The target is aspartate carbamoyltransferase from Campylobacter.

Target sequence: MDILAEVASIINTTESEIYIDTIRATFYKKAITQKTHKKMELLNSIARKYGKKWQKLDKQTAKAVKIERRFEFRDYEIVNIYMLSDLPIFYATLKNAGNEPQKALFEVYGLRQYNKTPPPRELIAELLGVINNVSSLDLCFDKDSPFNLDPFCDEVISFENTKYLKNNDVLSRVYFYDKAKKNNLNLPIYRAEAVVSINPKSKDNPLPLKQRLNLQLPYALDEFKSILDKSTKEQGTSKPYKSKENKRELRA

Starting minibinder sequence: MEEAARWAEKQMGVYNDRSGDKEAIRRELRRLAQKAKDTGDFSELRAFLRKNGLDDEDVEVVFLFVRQ

Structure prediction before any mutation:
């Protein structure tokens, strides 16, 4: 299954300006795919096909990645981090839990950036095709002016340069920030992000990955669109009736 | 209080998980969050959140929710 194409198909059916910025997946490092090879053999083969190499990070570089990707709290379970050359793609091996096979965390990040070219989509699709799992997705939407959070009132928590919505039944995290300031860009870019946690296969959720994605992503997308619709509309504070100039708008 | 706990649970990956060890985590979270609110001492809650996978920023966001 081409997980990236499946996700893009769901998002693009509404001609929205919502992009995927990050994909995270756990997988078993020694799993065998389709009666052929271990997943790691295929991941290495794909890397070579694109002239890239999985490189184990030294301790200092691994620490910097943990901080940047906000998983330094997992230091006690992370054994090694392997970066795919100079691309924003890595996997991190985790400690074994008892007799279970060793797990790894795969992440592709920064897919919607303004100061660098994202990795080729076909590379990402091939890697995800081998991984054959998705644990969470970060959806993003950008605009050239701040989001209006007044409709949310007391549901907003501000910390430093980021504003978080308290709770959402569908999205595990929703937040807004000045992306240009965060990344030292010369363009006015404000970003809204939403995290979609994909329910794992279990006794209470026995469906295959494709079906679980098809059940969750449309609702996650609709919820994020609803939040964006509320936060991109101009609202009068005292008395202004002057609307902002026509800009890109999210589809309902 | 419930909103702070639910937000933290989603970040920890234990929200609505039926396993007994995850239920114990959610129960302890609420106990420590209430204790922090009642006493003004957030040290135990911080240690618990860090142990369960929240980084420093997430911890501070939880504290802001608890203090409301």
């Amino acid at each position: 299954m081409d997980i990236l194409a499946e996700v893009a198909s769901i998002i693009n059916t509404t001609e929205s300006e919502i992009y995927i910025d990050t994909i995270r997946a756990t997988f078993y490092k020694k799993a065998i795919t389709q009666k052929t090879h271990k997943k790691m053999e295929l991941l290495n083969s794909i890397a070579r096909k694109y002239g890239k190499k999985w490189q184990k990070l030294d301790k200092q570089t691994a620490k910097a990645v943990k901080i940047e990707r906000r998983f330094e709290f997992r230091d006690y379970e992370i054994v090694n981090i392997y970066m795919l050359s100079d691309l924003p793609i890595f996997y991190a091996t985790l400690k074994n839990a008892g007799n279970e096979p060793q797990k790894a965390l795969f992440e592709v990040y920064g897919l919607r950036q303004y100061n660098k070219t994202p990795p080729p989509r076909e590379l990402i699709a091939e890697l995800l095709g081998v991984i054959n799992n998705v644990s969470s997705l970060d959806l993003c939407f950008d605009k050239d002016s701040p989001f209006n959070l007044d409709p949310f009132c007391d549901e907003v928590i501000s910390f430093e340069n980021t504003k978080y919505l308290k709770n959402n039944d569908v999205l595990s995290r929703v937040y807004f920030y000045d992306k240009a300031k965060k990344n030292n860009l010369n363009l006015p870019i404000y970003r809204a992000e939403a995290v979609v946690s994909i329910n794992p296969k279990s006794k209470d959720n026995p469906l295959p990955l494709k079906q679980r994605l098809n059940l969750q992503l449309p609702y996650a997308l609709d919820e994020f669109k609803s939040i964006l619709d509320k936060s991109t509309k101009e609202q009068g504070t005292s008395k202004p009736y002057k609307s902002k100039e026509n800009k890109r708008e999210l589809r309902a | 209080m419930e909103e702070a706990a639910r937000w933290a649970e989603k970040q920890m990956g234990v929200y609505n998980d039926r396993s007994g060890d995850k239920e114990a985590i959610r129960r302890e979270l609420r106990r420590l969050a209430q204790k922090a609110k009642d006493t003004g001492d957030f040290s135990e809650l911080r240690a618990f959140l860090r142990k369960n996978g929240l980084d420093d920023e997430d911890v501070e966001v939880v504290f802001l929710f608890v203090r409301q």

Every structure and binding change described here comes from a computational model, and none has been measured.

Is the binder mutant Gly53→Gln worth synthesizing if the goal is tighter binding? Yes, it is predicted to bind far better. Gly53, in a binder loop, only grazes target Phe73, whereas glutamine has a side chain to lay against target Tyr76. Elsewhere, binder Val14 gains contacts with target Ser136 and Val195, and binder Tyr15 with target Arg24, so the benefit may come from better overall seating. This mutant becomes the running best.

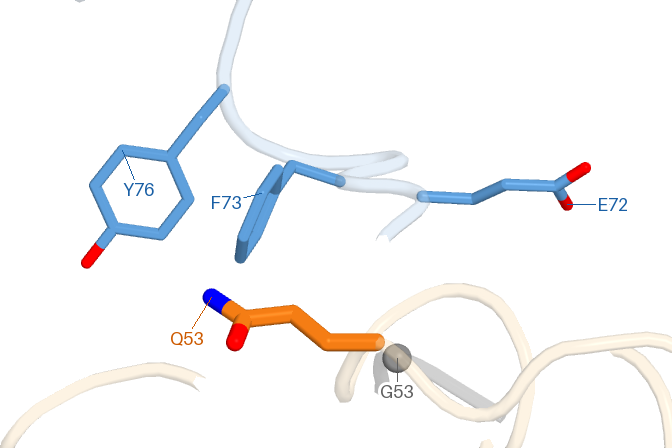
Gly53→Gln near target Glu72, Phe73 and Tyr76, with the old residue gray, the new one orange and target residues blue. Only one of the repeated predictions is pictured each time, with dashes for its possible hydrogen bonds; the text goes by what most predictions agree on, which may be fewer bonds.

Would the binder bind better or worse after Arg50→His/Asp55→Gln? Far worse, the model predicts. Arg50, in binder helix 3, has no stable partner on the target, but loop residue Asp55 forms a salt bridge with target Arg70, which neutral glutamine cannot keep. The mutant cannot be placed reliably on the target, and neither replacement can be blamed alone.

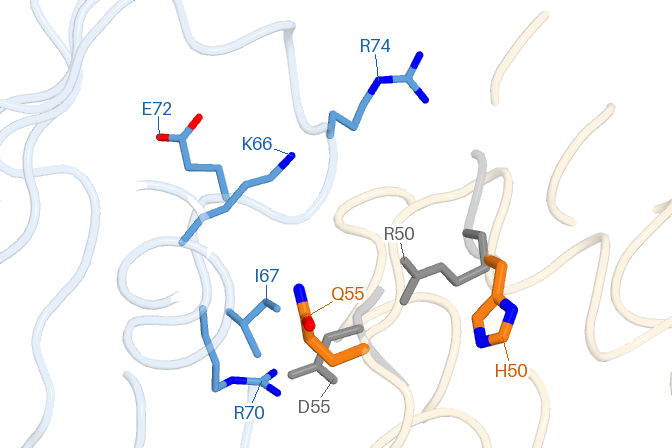
Arg50→His/Asp55→Gln, with target residues including Arg70, Glu72 and Arg74.

Would the Arg50→Lys mutant outcompete the running best for the target? No, it is expected to lose by a wide margin. Lysine preserves the positive charge, yet the model finds no convincing binding arrangement. Since Arg50 makes no lasting target contact, the contacts do not explain this result.

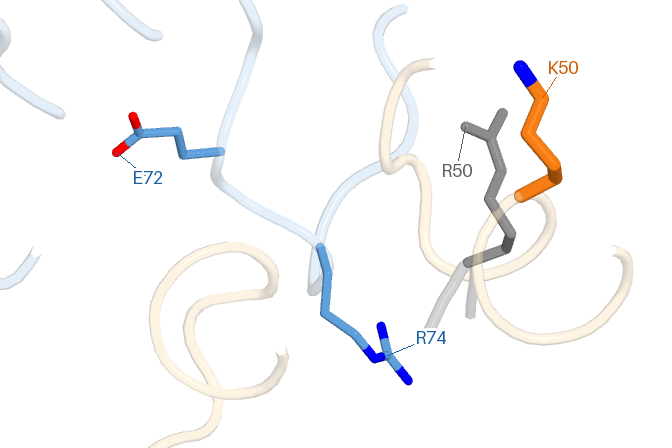
Arg50→Lys beside target Glu72 and Arg74.

If we swap in Phe63→Asp, does the binder hold onto the target any differently? Yes, its modelled hold is much weaker. Phe63 lies in binder helix 4 without consistently touching the target, and the mutant has no dependable placement. Exchanging a large hydrophobic ring for a small charged group may disturb the binder's own packing, and aspartate is also a poor helix former.

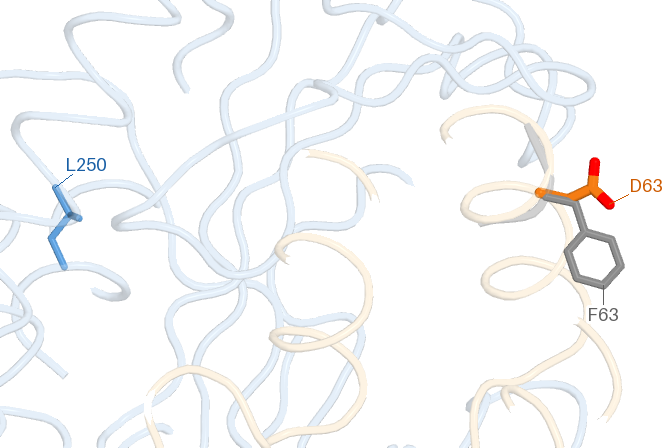
Phe63→Asp, shown with target Leu250.

Could Lys51→Arg boost the binder's affinity? No, predicted binding stays level. Neither side chain engages the target steadily from this spot in helix 3, which may be why the exchange is tolerated. Binder Asp55 picks up contact with target Phe73, while binder Gln53 lets go of target Tyr76. The running best still carries only Gly53→Gln.

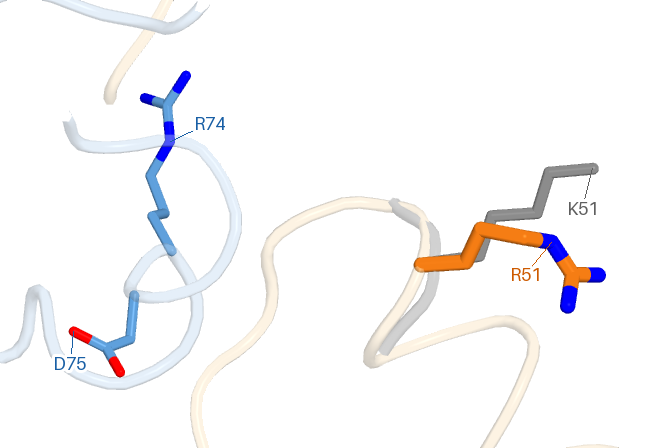
Lys51→Arg near target Arg74 and Asp75.

Is Tyr15→Gln worth making in pursuit of a tighter binder? No, it is computed to bind far worse. From its loop, binder Tyr15 rests against target Arg24 and Phe71, both good partners for an aromatic ring. Glutamine lacks that broad, flat surface, which plausibly explains why the model can no longer settle on a bound position.

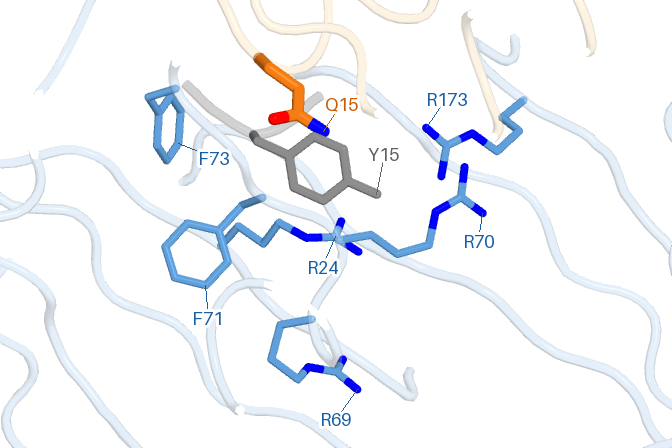
Tyr15→Gln laid onto the earlier design's pose, with target residues including Arg24, Phe71 and Phe73.

Would binding be better or worse after Arg50→Glu? Much worse, according to the prediction. The replacement reverses a charge on helix 3, and the glutamate only brushes target Tyr76. Meanwhile, binder Gln53 loses its packing against that tyrosine, and binder Asp17 its packing against target Thr26. Charge alone is an unlikely explanation, because positively charged lysine also fares badly here.

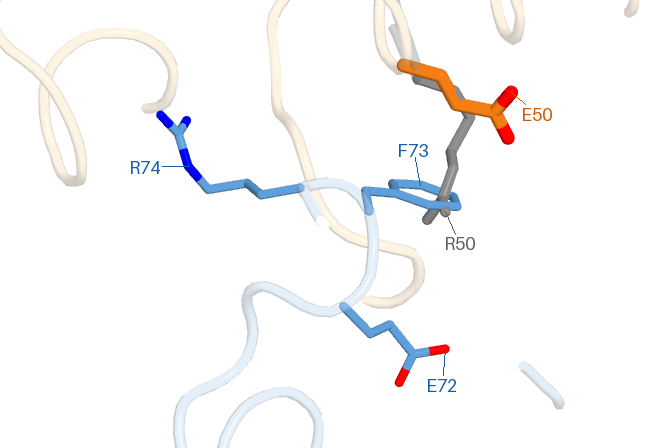
Arg50→Glu with target Glu72, Phe73 and Arg74.

Would Asp55→Ser win a contest with the running best? Plausibly not; their predicted binding is evenly matched. Serine still lies against target Arg70 but gives up the salt bridge. Hydrogen bonds from binder Asn16 and Asp17 to target Thr26 also disappear, as does the contact between binder Gln53 and target Tyr76. The salt bridge thus seems dispensable in this setting, though with nothing gained, Asp55 stays.

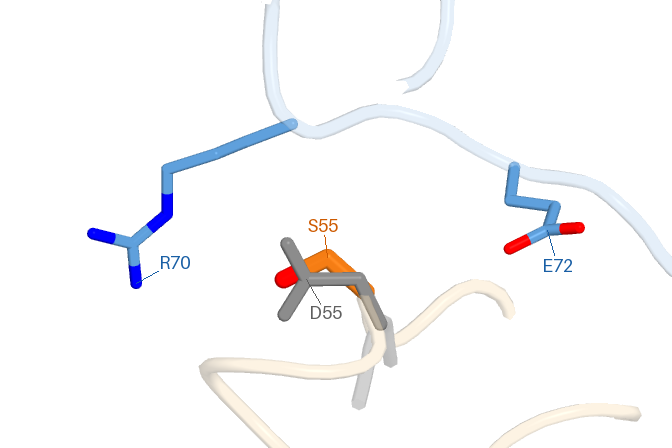
Asp55→Ser beside target Arg70 and Glu72.

Does swapping in Gln11→Trp/Gln68→Asp change the binder's grip? Yes, the predicted grip is far poorer, with no trustworthy pose. Gln11, in binder helix 1, hydrogen-bonds to target Arg173 and the backbone of target Ser172, while Gln68, at the binder's tail, hydrogen-bonds to target Lys166. Bulky tryptophan may fit badly into the first of these polar sites, but the two replacements are not tested separately.

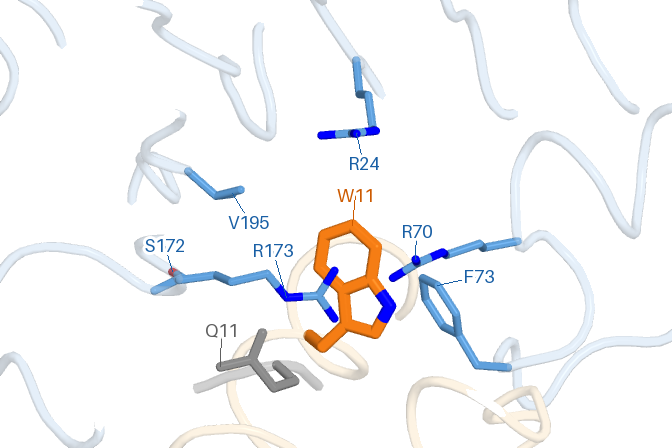
Gln11→Trp among target residues including Ser172, Arg173 and Val195.

Could Arg50→His/Asp58→Ser strengthen binding? Yes, the model expects it to. His50 lightly touches target Phe73. In helix 4, Ser58 trades aspartate's salt bridges with target Arg70 and Arg173 for a hydrogen bond to Arg173. Binder Gln53 gains a hydrogen bond to target Arg74, binder Asp55 meets target Phe73, and the contacts around target Thr26 rearrange.

Histidine at position 50 has now appeared in both a losing and a winning pair, so the accompanying replacement appears to matter, and neither change here earns sole credit. Both join Gly53→Gln in the running best.

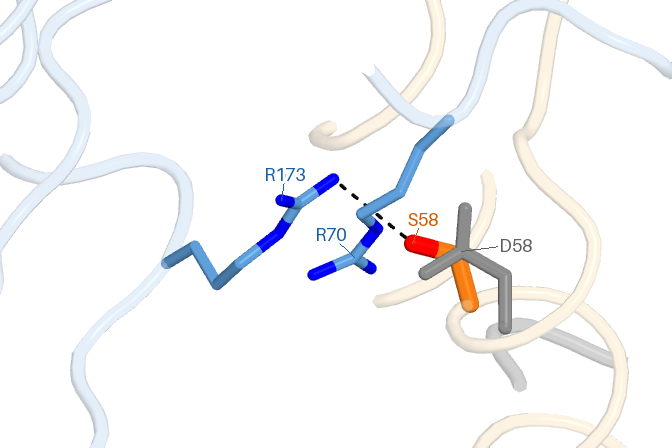
Asp58→Ser with target Arg70 and Arg173.

Would Glu57→Leu repay synthesis if tighter binding is the aim? No, it is predicted to bind worse. Glu57, in binder helix 4, sits against target Arg70, Phe159 and Tyr164 and hydrogen-bonds to that tyrosine. Leucine keeps the packing with Arg70 and Phe159, but both it and binder Trp7 lose touch with Tyr164. This patch apparently rewards a polar tip as well as a nonpolar stem.

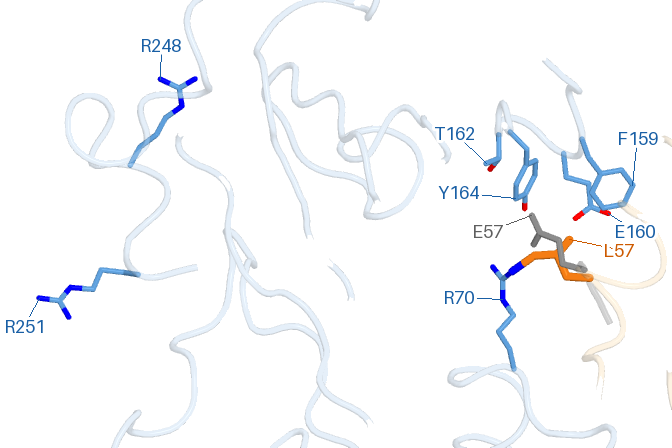
Glu57→Leu near target residues including Arg70, Phe159 and Tyr164.

Does the binder do better or worse after His50→Lys? Far worse, in the model. The light touch on target Phe73 vanishes and the binder shifts position. In helix 1, binder Arg6, Lys10 and Val14 lose contacts with target Asn167, Asp169 and Ser136, respectively. Lysine is therefore disfavored in two backgrounds. Perhaps the flat groups of histidine and arginine suit this position, though their sparse contacts cannot establish that.

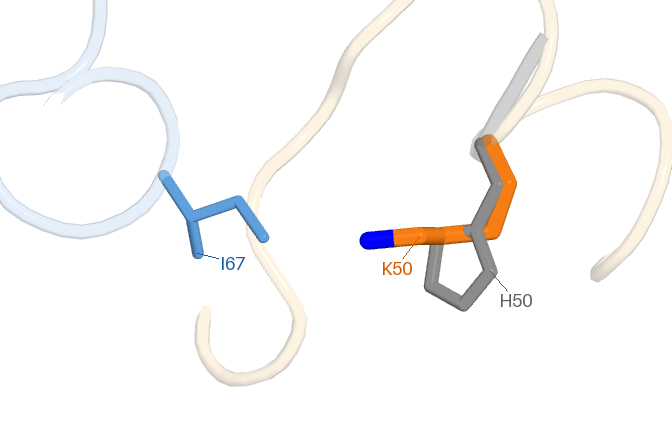
His50→Lys near target Ile67, with the old binder laid onto the new pose.

Would the Tyr15→Phe mutant beat the running best to the target? No, it is predicted to lose heavily. Binder Tyr15 packs against target Arg24 and Phe71 and now also makes a backbone hydrogen bond with target Arg74. Phenylalanine keeps no steady contact, and the binder moves, shedding the same helix 1 contacts as with His50→Lys. Together with the glutamine result, this suggests that both the ring and its hydroxyl matter.

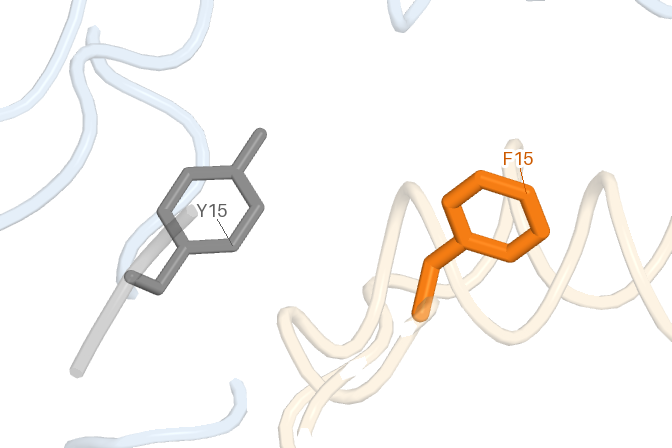
Tyr15→Phe, with the old binder laid onto the new pose and no target residue close enough to draw.

If we introduce His50→Lys/Phe65→Met, does the binder hold on any differently? Yes, its computed hold weakens greatly. Met65, in helix 4, preserves phenylalanine's contacts with target Ile157 and Lys166, but Lys50 loses target Phe73, and the binder again slips at helix 1. His50→Lys alone produces the same pattern, so it probably accounts for the loss, leaving methionine's own effect unknown.

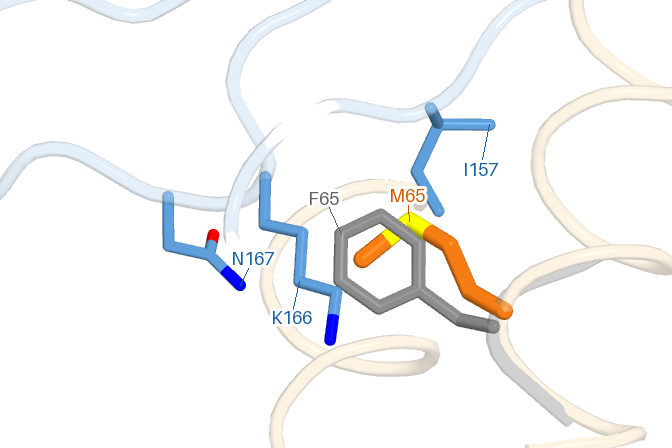
Phe65→Met with target Ile157, Lys166 and Asn167.

Could Asn16→Glu raise affinity for the target? Yes, predicted binding improves. Asn16, in a binder loop, hydrogen-bonds to target Lys103. Glutamate, longer and negatively charged, forms salt bridges with target Lys103 and Arg74 and leans on target Leu105, so its reach and charge likely suit this basic patch. Next door, binder Asp17 exchanges its hydrogen bond to target Thr26 for a backbone one and packs against that residue again. The replacement enters the running best.

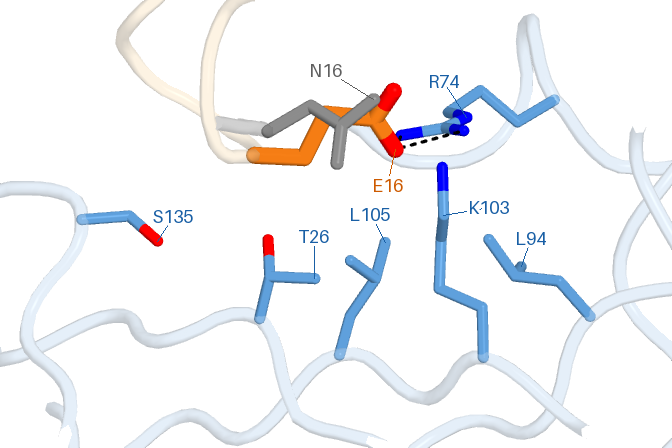
Asn16→Glu among target residues including Arg74, Lys103 and Leu105.

Would the binder bind better or worse with Val61→Phe? Far worse, the calculation suggests. Val61, in binder helix 4, nestles against target Tyr164, whereas the mutant yields no reliable complex. A phenyl ring is much larger than valine and probably crowds a spot that is already filled, so valine stays.

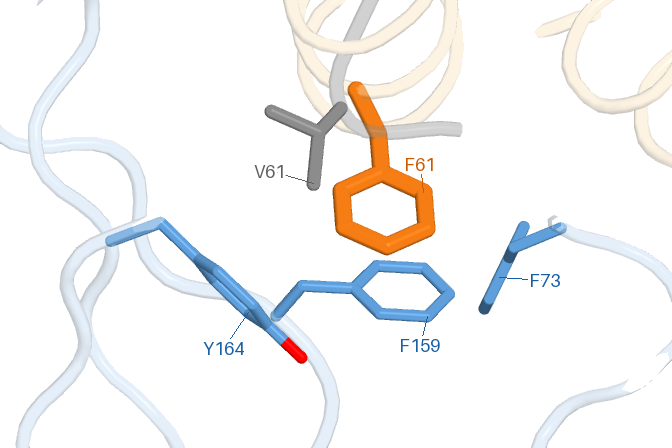
Val61→Phe near target Phe73, Phe159 and Tyr164.

The best design overall carries Asn16→Glu/Arg50→His/Gly53→Gln/Asp58→Ser. It is predicted to bind far better than the start, and its interface is modelled with confidence.

Final sequence: MEEAARWAEKQMGVYEDRSGDKEAIRRELRRLAQKAKDTGDFSELRAFLHKNQLDDESVEVVFLFVRQ

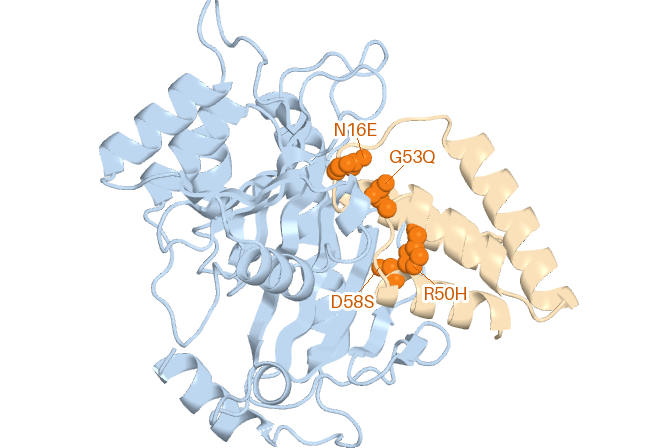
The whole final complex, with the target pale blue, the binder pale orange and side chains that differ from the start as orange spheres.

What, then, does this target want from a binder? In the loop after helix 1, the predictions favor tyrosine at position 15 against target Arg24 and Phe71, and glutamate at 16 to reach target Arg74 and Lys103. They prefer glutamine to glycine at 53, where it ends up against target Phe73 and Arg74, and they favor binder His50 and Ser58 as a pair.

The helices supply much of the remaining interface. On helix 4, the predictions favor a hydrogen-bonding glutamate at 57 and a compact valine at 61 against target Tyr164, while the binder's hydrophobic Leu64 and Phe65 cover target Ile157. On helix 1, the best design retains Glu3 by target Lys166, Trp7 on target Tyr164, and polar Gln11 by target Ser172 and Arg173, though none of these is varied alone.

The predictions argue against added bulk at binder position 61, leucine at 57, glutamine or phenylalanine at 15, aspartate at 63, and lysine or glutamate at 50. As positions 50 and 63 illustrate, a residue that scarcely meets the target can still matter greatly to modelled binding.